The target is a rubrerythrin diiron-binding domain-containing protein from a Bacillota bacterium, possibly a single domain of it.

Target sequence: MSQWHDYFKELAHKILGYITDETVASLYYQQLAILAPSREDREILAQLATDEARHAANFREVYRQITGQEARRSPTSPPKNLSYQQAIRQRILAESNDFMKYGDDFLTAPDMYLRSLFYKTGASEAQHGMSLSLLLCKPQENLRESKK

The site is mostly helical and brings together three stretches of the target: Ser2 to Lys9, Glu61 to Gly68, and Asp111 to Leu114. The binder is an 86-residue minibinder.

Starting binder: MDEKKRKEAEKIALEIFNEIKKEYGDDVEKALAAAFGMNSAQAARMVVYYFEANDIDDPTRENVLEALKKSGVLEKLEEELKRLEE

The predicted pose of the binder on its target:
């Protein structure tokens, strides 16, 4: 059995997980945008939600390309019991981990199409980590003392 | 799938793209670049993705065409070609 056969079978399963992860992240950023203490924060988080939805859509295309089937939409529950600030901190770490994860996928991809997909997705996650860090470093407006 | 069969599948996929080029000319390369960031030779490899993941070992034209259809490659190419005709 060829090295490509094993790679693409494993990739199909992995991509299903990525679609779920990116979809959940998009929904989470939409919820955080509602809780944002300023219009600027809300607009940043809404953009992140849009980016994550685009990542999920790109992965759905690859899933169809590999399997010939549409990915089944999984039911998802957004995380709860975190304050706004705690959620932003958690997302920074998650985005940083995703950058490394997609970097590993970039390094093992067999051609420039898949390498480009994983590089651009990972770079986007790194930018998200930086954008989220800005939300914690904004002293100009008194952050609302909203603890949840 | 062995290397010889993979190259045959890619060759057949490229032939299909070249047949489409007879009608649409260079717009096929522009459409593939817009849709996938690939030229036609690179896009032909997407058939191999499908074959490897779906345990298809016989690179017949029928199987290659079915792969291009089921993978969504032809659908997205057609969408981009329509945009270029505007």
């Amino acid at each position: 059995m060829s090295q490509w056969h094993d790679y693409f079978k494993e990739l199909a399963h992995k991509i299903l997980g990525y679609i779920t992860d990116e979809t959940v992240a998009s929904l989470y950023y939409q919820q955080l945008a509602i809780l944002a203490p300023s219009r600027e924060d809300r607009e940043i988080l809404a953009q992140l939600a849009t980016d994550e939805a685009r990542h999920a859509a790109n992965f759905r295309e690859v899933y169809r390309q590999i399997t010939g089937q549409e990915a089944r939409r999984s039911p998802t529950s957004p995380p709860k019991n975190l304050s706004y600030q705690q959620a932003i901190r958690q997302r920074i770490l998650a985005e940083s981990n995703d950058f490394m994860k997609y970097g590993d996928d970039f390094l093992t991809a067999p051609d420039m199409y898949l390498r480009s997909l994983f590089y651009k997705t990972g770079a986007s996650e790194a930018q998200h980590g930086m954008s989220l860090s800005l939300l914690l470093c904004k002293p100009q407006e008194n952050l609302r003392e909203s603890k949840k | 799938m062995d290397e010889k069969k993979r190259k045959e599948a890619e060759k057949i996929a490229l032939e299909i793209f070249n047949e489409i080029k007879k009608e649409y000319g260079d717009d096929v390369e522009k459409a593939l670049a817009a849709a996938f960031g690939m030229n036609s030779a690179q896009a032909a490899r997407m058939v191999v993705y499908y074959f490897e993941a779906n345990d298809i070992d016989d690179p017949t034209r029928e199987n290659v065409l079915e792969a291009l259809k089921k993978s969504g490659v032809l659908e997205k190419l057609e969408e981009e070609l329509k945009r270029l005709e505007e």

Every structure, and every gain, loss or tie described here, is a computational estimate rather than a measurement. Each variant is compared with the incumbent, the best design so far. All swaps are in the binder.

## Position 73

Q: Ile is slightly larger than Val73, which has no steady target contact. Does p.Val73Ile undermine the incumbent's predicted binding?

A: No, it is predicted to build on it, and becomes the incumbent. Ile73 has no steady contact either, but binder Phe36 now rests against target Glu61. The benefit may be indirect, through packing within the binder.

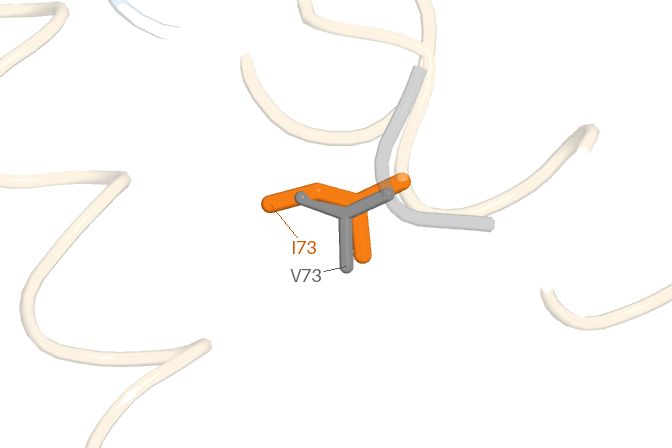
The p.Val73Ile swap, with no target residue near enough to draw; in close-ups, old side chains are gray, new ones orange and target residues blue. The close-ups each come from a single predicted structure, whose polar contacts are dashed; some don't hold up in repeat predictions, and the text doesn't count them.

## Positions 49 and 70

Q: Binder Tyr49 lies against target Phe8, Pro110, Asp111 and Leu114 and hydrogen-bonds to Asp111, while binder Lys70 makes a backbone hydrogen bond to target Arg64. With p.Tyr49Glu/p.Lys70His, would the modelled complex be more or less stable?

A: Much less stable, with no reliable docking. Glu49 would put a negative charge beside target Asp111 and remove a ring from a largely nonpolar patch, though His70 may contribute.

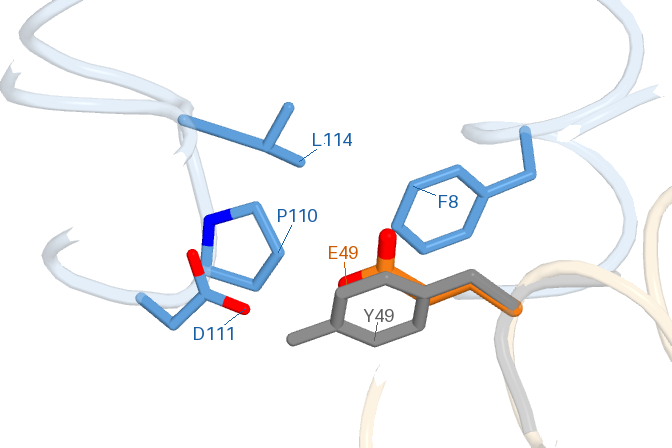
The p.Tyr49Glu swap on the incumbent's pose, with target Phe8, Pro110, Asp111 and Leu114.

## Positions 50, 52 and 55

Q: Binder Tyr50 covers target Thr67 and Gly68. Binder Glu52 hydrogen-bonds to target Ser2 and the His5 backbone and touches Trp4; binder Asp55 bonds to target His5 and Lys9. Would you expect p.Tyr50Trp/p.Glu52Ala/p.Asp55Glu to loosen the hold?

A: Yes, the predicted hold loosens greatly, leaving no trustworthy placement. Ala cannot make side-chain hydrogen bonds and the other two swaps add bulk, so any could be responsible.

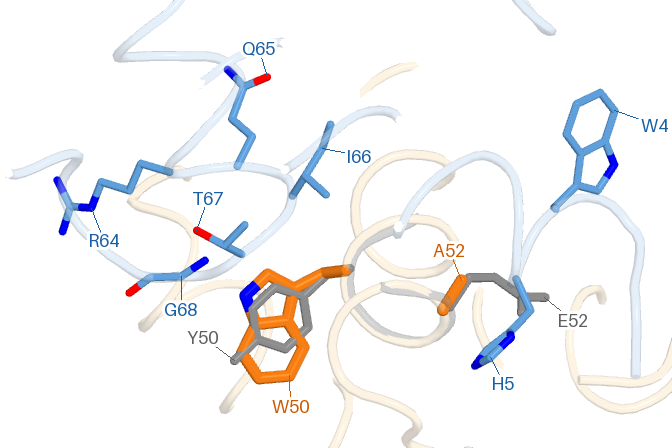
The p.Tyr50Trp/p.Glu52Ala swaps on the incumbent's pose, with target Trp4, His5 and Arg64 to Gly68.

## Position 49

Q: Binder Tyr49 sits against target Phe8 and Leu114 and hydrogen-bonds to Asp111. What does p.Tyr49Phe do to the computed strength of the complex?

A: It weakens it sharply, and the binding mode becomes uncertain. Only the hydroxyl is removed, which suggests that this design needs a polar tip facing target Asp111.

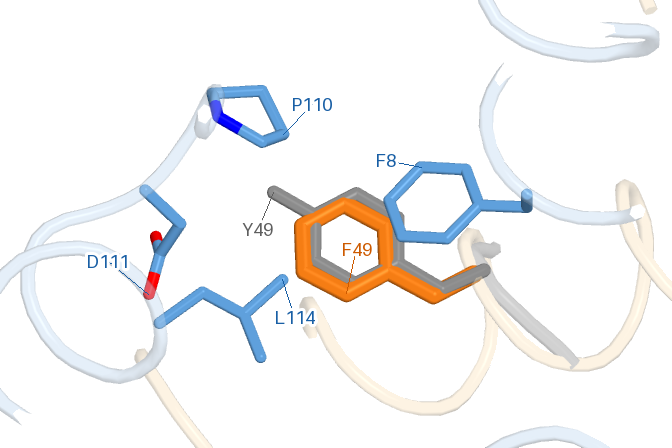
The p.Tyr49Phe swap, with target Phe8, Pro110, Asp111 and Leu114.

## Positions 53 and 71

Q: Binder Ala53 touches target Phe8 and Ile66, and binder Ser71 touches target Gln65. What is your best estimate: does p.Ala53Leu/p.Ser71His strengthen, weaken or preserve binding?

A: It weakens it, by this estimate. Leu53 meets target His5, Phe8, Lys9 and Ile66, while His71 only grazes target Thr67 and Gly68. The binder shifts, gaining hydrogen bonds to target Glu61, Arg64 and Pro110 but losing its packing on Glu61 and Tyr113. The added bulk may push it out of position.

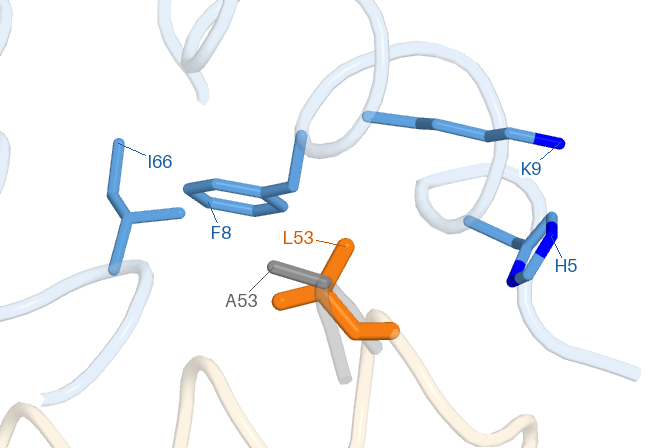
The p.Ala53Leu swap, with target His5, Phe8, Lys9 and Ile66.

## Positions 52 and 55

Q: Binder Glu52 hydrogen-bonds to target Ser2 and His5, and binder Asp55 to His5, with a salt bridge to Lys9. Could p.Glu52His/p.Asp55Asn cost the binder some of its predicted grip?

A: Yes, a great deal, and no convincing complex emerges. Both negative charges go, and neutral Asn cannot form a salt bridge, so this polar network probably suffers.

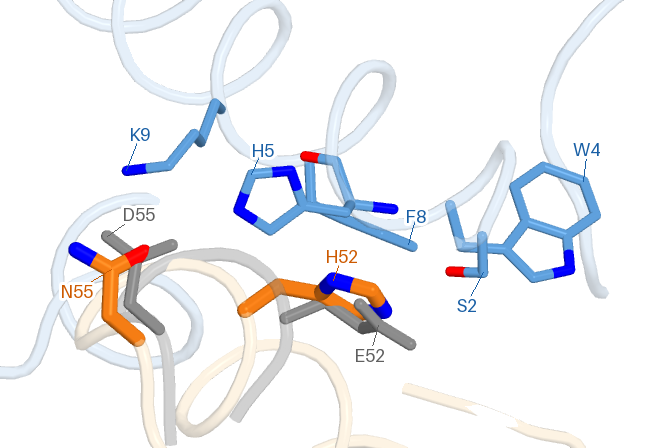
The p.Glu52His/p.Asp55Asn swaps on the incumbent's pose, with target Ser2, Trp4, His5, Phe8 and Lys9.

## Positions 36, 72 and 76

Q: Binder Phe36 leans on target Glu61, binder Lys76 forms a salt bridge with it, and binder Gly72 grazes target Arg64. Does p.Phe36Val/p.Gly72Ser/p.Lys76Gln undermine the incumbent's predicted binding?

A: Yes, severely, with no dependable pose. Removing both the ring and the charge that meet target Glu61 is a plausible cause, though Ser72 could also strain the binder's loop.

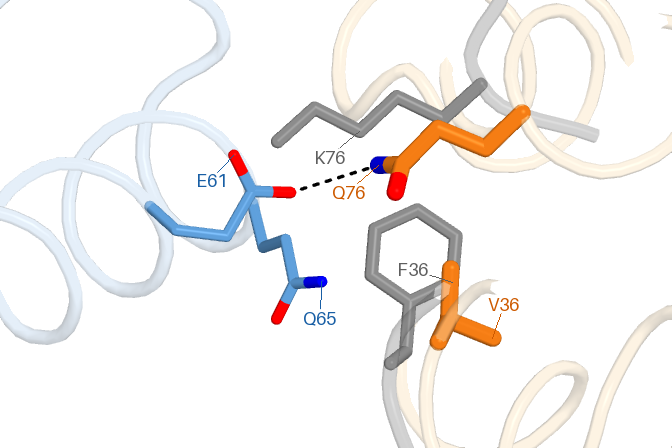
The p.Phe36Val/p.Lys76Gln swaps, with target Glu61 and Gln65.

## Positions 50, 52 and 55 again

Q: Binder Tyr50 covers target Thr67 and Gly68, while binder Glu52 and Asp55 bond to target Ser2, His5 and Lys9. With p.Tyr50Met/p.Glu52Asp/p.Asp55Glu, would the modelled complex be more or less stable?

A: Far less stable, and its arrangement is unresolved. Both charges survive, so keeping them is not enough. The altered reach of the acids or the missing ring may matter.

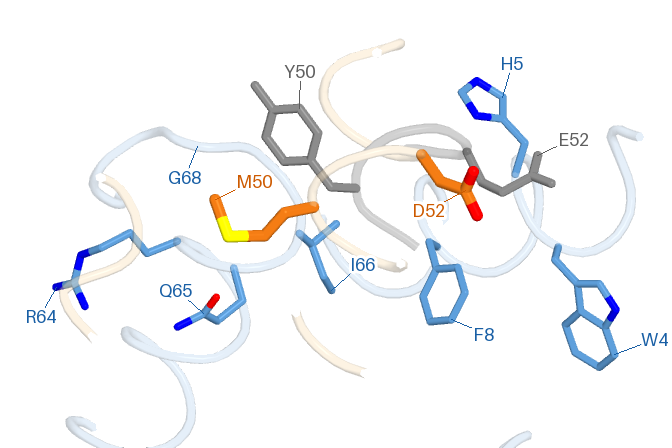
The p.Tyr50Met/p.Glu52Asp swaps, with target Trp4, His5, Phe8, Arg64, Gln65, Ile66 and Gly68.

## Positions 6, 35 and 50

Q: Binder Arg6 and Ala35 brush target Ser2 and Glu61 respectively, and binder Tyr50 covers target Thr67 and Gly68. Would you expect p.Arg6Leu/p.Ala35Ser/p.Tyr50Leu to loosen the hold?

A: Yes, drastically in the prediction, which finds no credible docking. Branched Leu may cover target Gly68 less well than a flat ring, but the swap is not isolated.

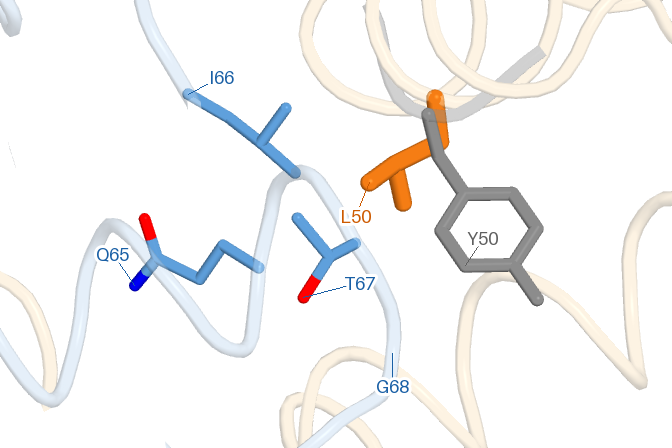
The p.Tyr50Leu swap on the incumbent's pose, with target Gln65 to Gly68.

## Position 36

Q: Binder Phe36 rests against target Glu61. What does p.Phe36Arg do to the computed strength of the complex?

A: It weakens it greatly, leaving the pose in doubt. Although Arg could in principle pair with Glu, this position seems to depend on the ring's packing, against the target or within the binder.

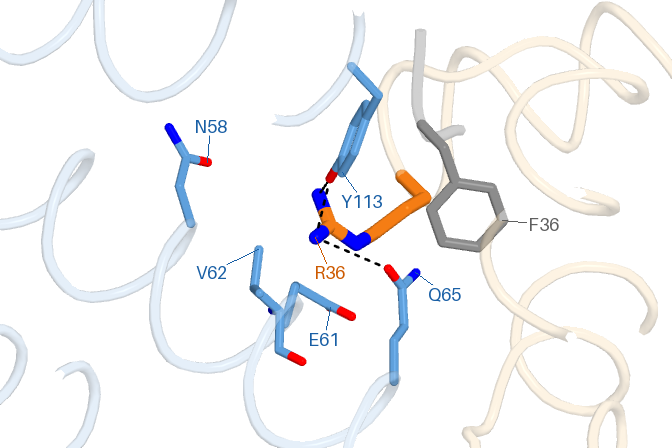
The p.Phe36Arg swap, with target Asn58, Glu61, Val62, Gln65 and Tyr113.

## Positions 69 and 75

Q: Binder Lys69 grazes target Arg64, with which binder Glu75 forms a salt bridge. By your best estimate, does p.Lys69Arg/p.Glu75Ile strengthen, weaken or preserve binding?

A: It weakens it heavily, by this estimate, and no reliable complex forms. Ile75 cannot pair with target Arg64, a likelier cause than the conservative swap at 69.

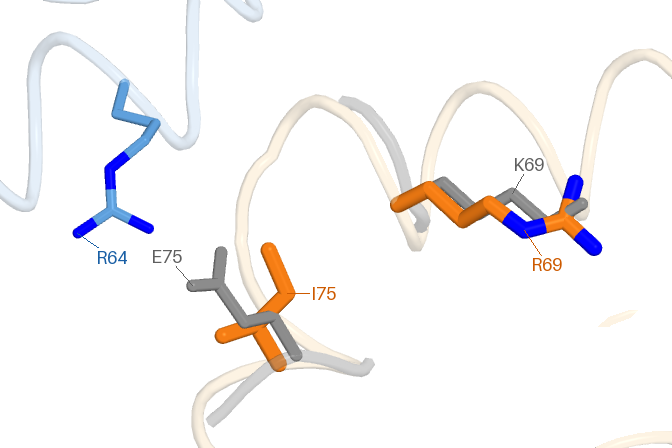
The p.Lys69Arg/p.Glu75Ile swaps, with target Arg64.

## Positions 46 and 50

Q: Binder Met46 touches target Gln65 and Tyr113, and binder Tyr50 covers target Thr67 and Gly68. Could p.Met46Trp/p.Tyr50Phe cost the binder some of its grip?

A: No, the predicted grip tightens, and this becomes the incumbent. Trp46 spans target Phe8, Gln65, Ile66, Tyr113 and Leu114 and hydrogen-bonds to Asp111. Phe50 adds target Ile66, and binder Phe36 adds Gln65. Binder Ala53 leaves target Ile66 and binder Tyr49 leaves Asp111, so that Tyr49 bond is not always required. Broader nonpolar packing probably outweighs these losses, though neither swap is tested alone.

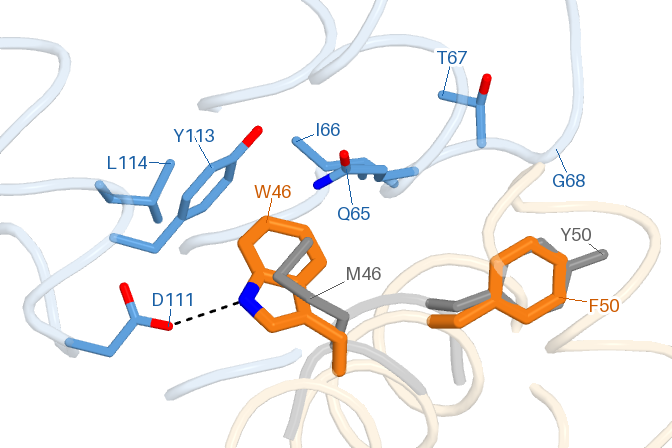
The p.Met46Trp/p.Tyr50Phe swaps, with target Gln65 to Gly68, Asp111, Tyr113 and Leu114.

## Positions 38, 46 and 50

Q: Binder Met38 touches target Tyr113, Trp46 spans the target's Ile66 and Leu114 patch, and Phe50 covers target Ile66 to Gly68. Does p.Met38Ile/p.Trp46Tyr/p.Phe50Tyr undermine the incumbent's predicted binding?

A: Yes, badly, with no settled placement. Earlier incumbents carry Tyr50, so suspicion falls more on the smaller ring at 46 or the branched Ile38.

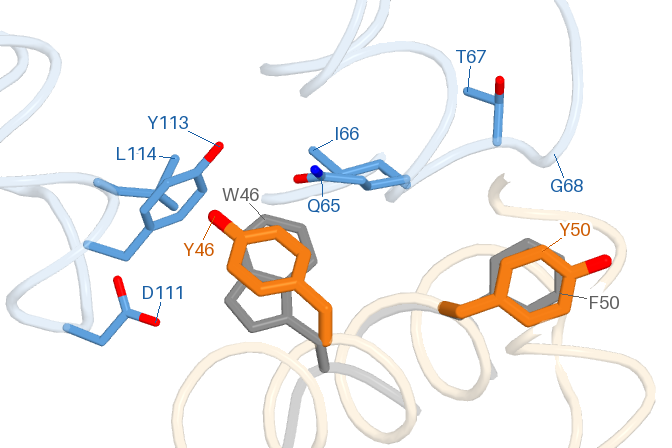
The p.Trp46Tyr/p.Phe50Tyr swaps, with target Gln65 to Gly68, Asp111, Tyr113 and Leu114.

## Positions 27, 38 and 53

Q: Binder Asp27 has no steady target contact, Met38 touches target Tyr113, and Ala53 makes a backbone hydrogen bond to target Lys9. With p.Asp27Asn/p.Met38Tyr/p.Ala53Val, would the modelled complex be more or less stable?

A: More stable, making this the incumbent. Tyr38 keeps target Tyr113 and adds packing and a hydrogen bond with Gln65. Val53 keeps the backbone bond and fits against target Phe8, Ile66 and Thr67, while Asn27 stays clear. Binder Trp46 gains target Val62 but loses Phe8 and its Asp111 bond, which binder Tyr49 regains; binder Phe50 leaves Ile66. Better filling at 38 and 53 is a likely, though unseparated, explanation.

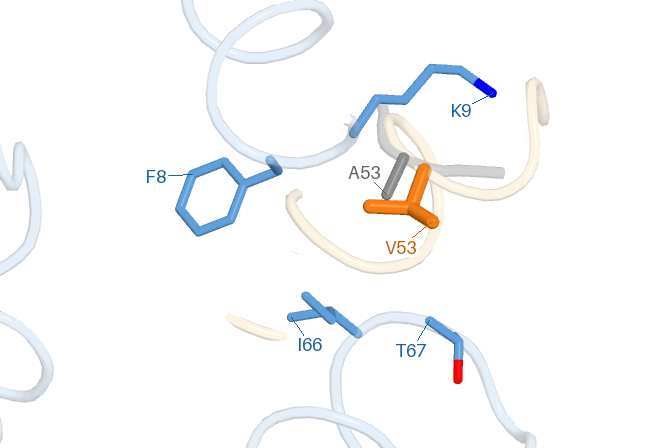
The p.Ala53Val swap, with target Phe8, Lys9, Ile66 and Thr67.

## Position 69

Q: Binder Lys69 only brushes target Arg64. Would you expect p.Lys69Gln to loosen the hold?

A: No, the predicted hold is about the same, and the incumbent stays. Gln69 brushes the same residue, and binder Glu52 picks up target Trp4. The charge at this edge position seems to matter little.

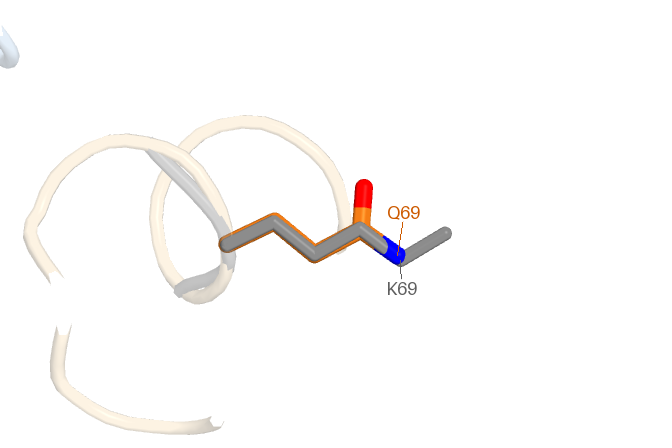
The p.Lys69Gln swap, with no target residue near enough to draw.

## Positions 71 and 76

Q: Binder Ser71 touches target Gln65, and binder Lys76 pairs with target Glu61. What does p.Ser71His/p.Lys76His do to the computed strength of the complex?

A: It weakens it considerably. His71 keeps target Gln65 and adds a backbone bond to Arg64, but His76 merely grazes Arg64 and the salt bridge is gone. Binder Phe36 loses target Glu61 and Gln65, and binder Tyr49 loses Trp4. Shorter, mostly neutral His probably cannot stand in for Lys, and crowding at 71 may contribute.

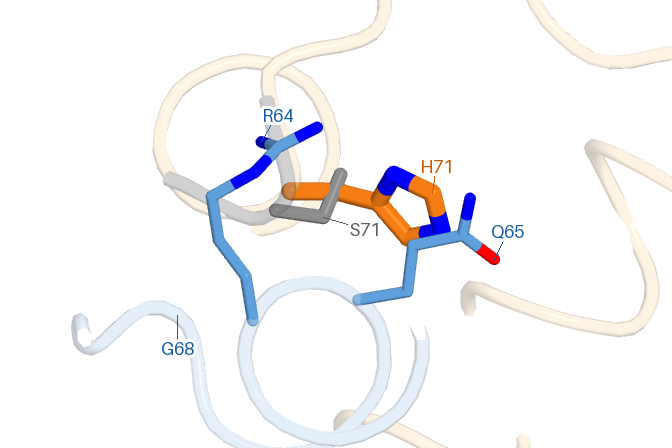
The p.Ser71His swap, with target Arg64, Gln65 and Gly68.

## Positions 46 and 54

Q: Binder Trp46 contacts target Val62, Gln65, Ile66, Tyr113 and Leu114, and binder Asn54 hydrogen-bonds to the target's Ile66 backbone. By your best estimate, does p.Trp46Leu/p.Asn54Glu strengthen, weaken or preserve binding?

A: It weakens it greatly, by this estimate, with no trustworthy docking. Leu offers less surface than Trp, and charged Glu cannot donate a hydrogen bond as Asn can. Either could account for it.

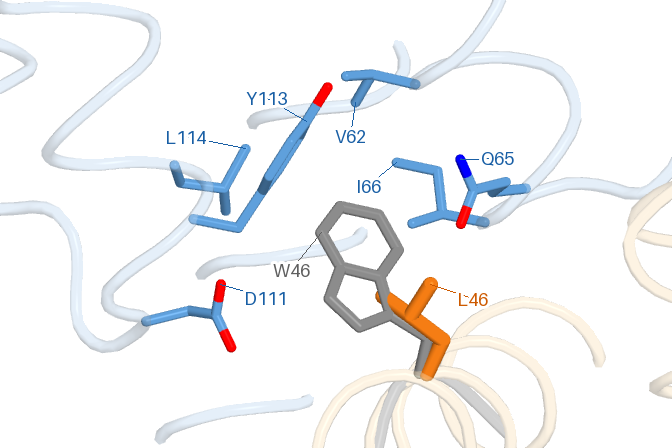
The p.Trp46Leu swap on the incumbent's pose, with target Val62, Gln65, Ile66, Asp111, Tyr113 and Leu114.

## Positions 36, 70 and 73

Q: Binder Phe36 rests on target Glu61 and Gln65. Binder Lys70 grazes target Arg64 and Gly68, and binder Ile73 grazes Gln65. Could p.Phe36Trp/p.Lys70Met/p.Ile73Leu cost the binder some of its grip?

A: Yes, the predicted grip loosens a lot. Trp36 keeps target Gln65 and hydrogen-bonds to Glu61, Met70 makes a backbone bond to target Arg64, and Leu73 has no steady contact. Binder Trp46 and Glu52 also gain hydrogen bonds, while binder Tyr38 and Trp46 lose packing on target Gln65 and Val62 respectively. These contacts do not readily explain so large a drop.

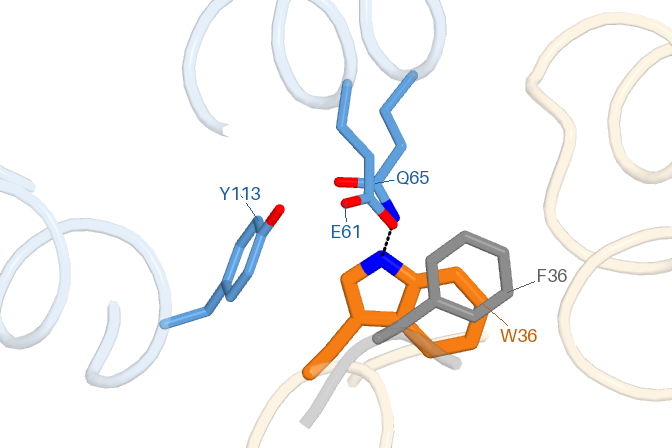
The p.Phe36Trp swap, with target Glu61, Gln65 and Tyr113.

## Positions 36, 37 and 53

Q: Binder Phe36 rests on target Glu61 and Gln65, Gly37 brushes target Tyr113, and Val53 fits against target Phe8, Ile66 and Thr67. Does p.Phe36Trp/p.Gly37Val/p.Val53Ala undermine the incumbent's predicted binding?

A: Yes, strongly, and the pose becomes unreliable. Ala53 fills less space, but earlier incumbents dock with it, so the larger Trp36 or a loop strained by Val37 may matter more.

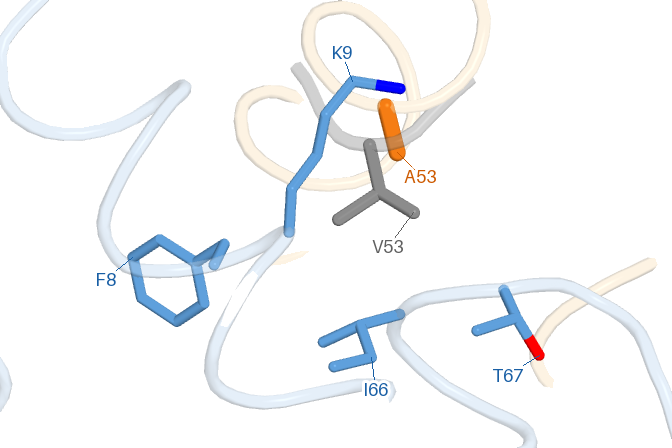
The p.Val53Ala swap on the incumbent's pose, with target Phe8, Lys9, Ile66 and Thr67.

## The final design

The best design overall carries p.Asp27Asn/p.Met38Tyr/p.Met46Trp/p.Tyr50Phe/p.Ala53Val/p.Val73Ile. It is predicted to bind far better than the start, with a confidently modelled interface.

Final binder: MDEKKRKEAEKIALEIFNEIKKEYGDNVEKALAAAFGYNSAQAARWVVYFFEVNDIDDPTRENVLEALKKSGILEKLEEELKRLEE

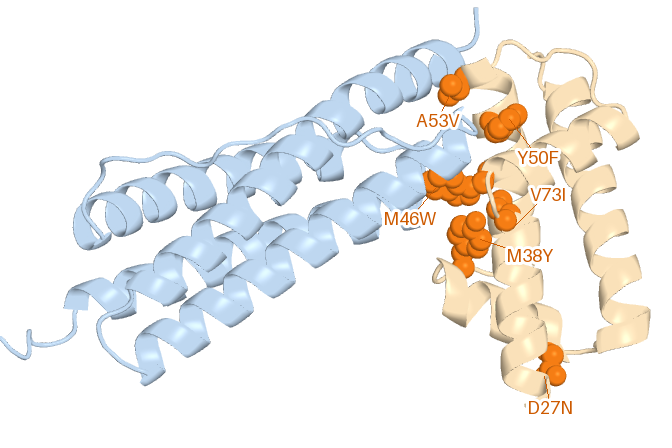
The final complex, with the target pale blue, the binder pale orange and side chains that differ from the start as orange spheres.

## What this target wants

The predictions favor an aromatic centre, carried largely by the binder's third helix. Trp46 spans target Val62, Gln65, Ile66, Tyr113 and Leu114. Tyr49 meets target Trp4 and Phe8 and offers its hydroxyl to Asp111. Phe50 covers target Thr67 and Gly68, and compact Val53 fits between target Phe8 and Ile66. Alongside, binder Phe36 and Tyr38 lie against target Glu61, Gln65 and Tyr113.

Around that centre, they favor matched polar partners: binder Glu52 for target Ser2, Asp55 for target His5 and Lys9, Asn54 for the target's Ile66 backbone, Glu75 for target Arg64, and Lys76 for target Glu61.

The clearest things to avoid, each tested alone, are removing the hydroxyl of binder Tyr49 and replacing binder Phe36 with Arg. Combined swaps also argue, less firmly, against Leu or Tyr at binder position 46, a nonaromatic residue at 50, Leu at 53, His at 71, and breaking the salt bridges. Extra hydrogen bonds do not guarantee better predicted binding when the surrounding packing is lost.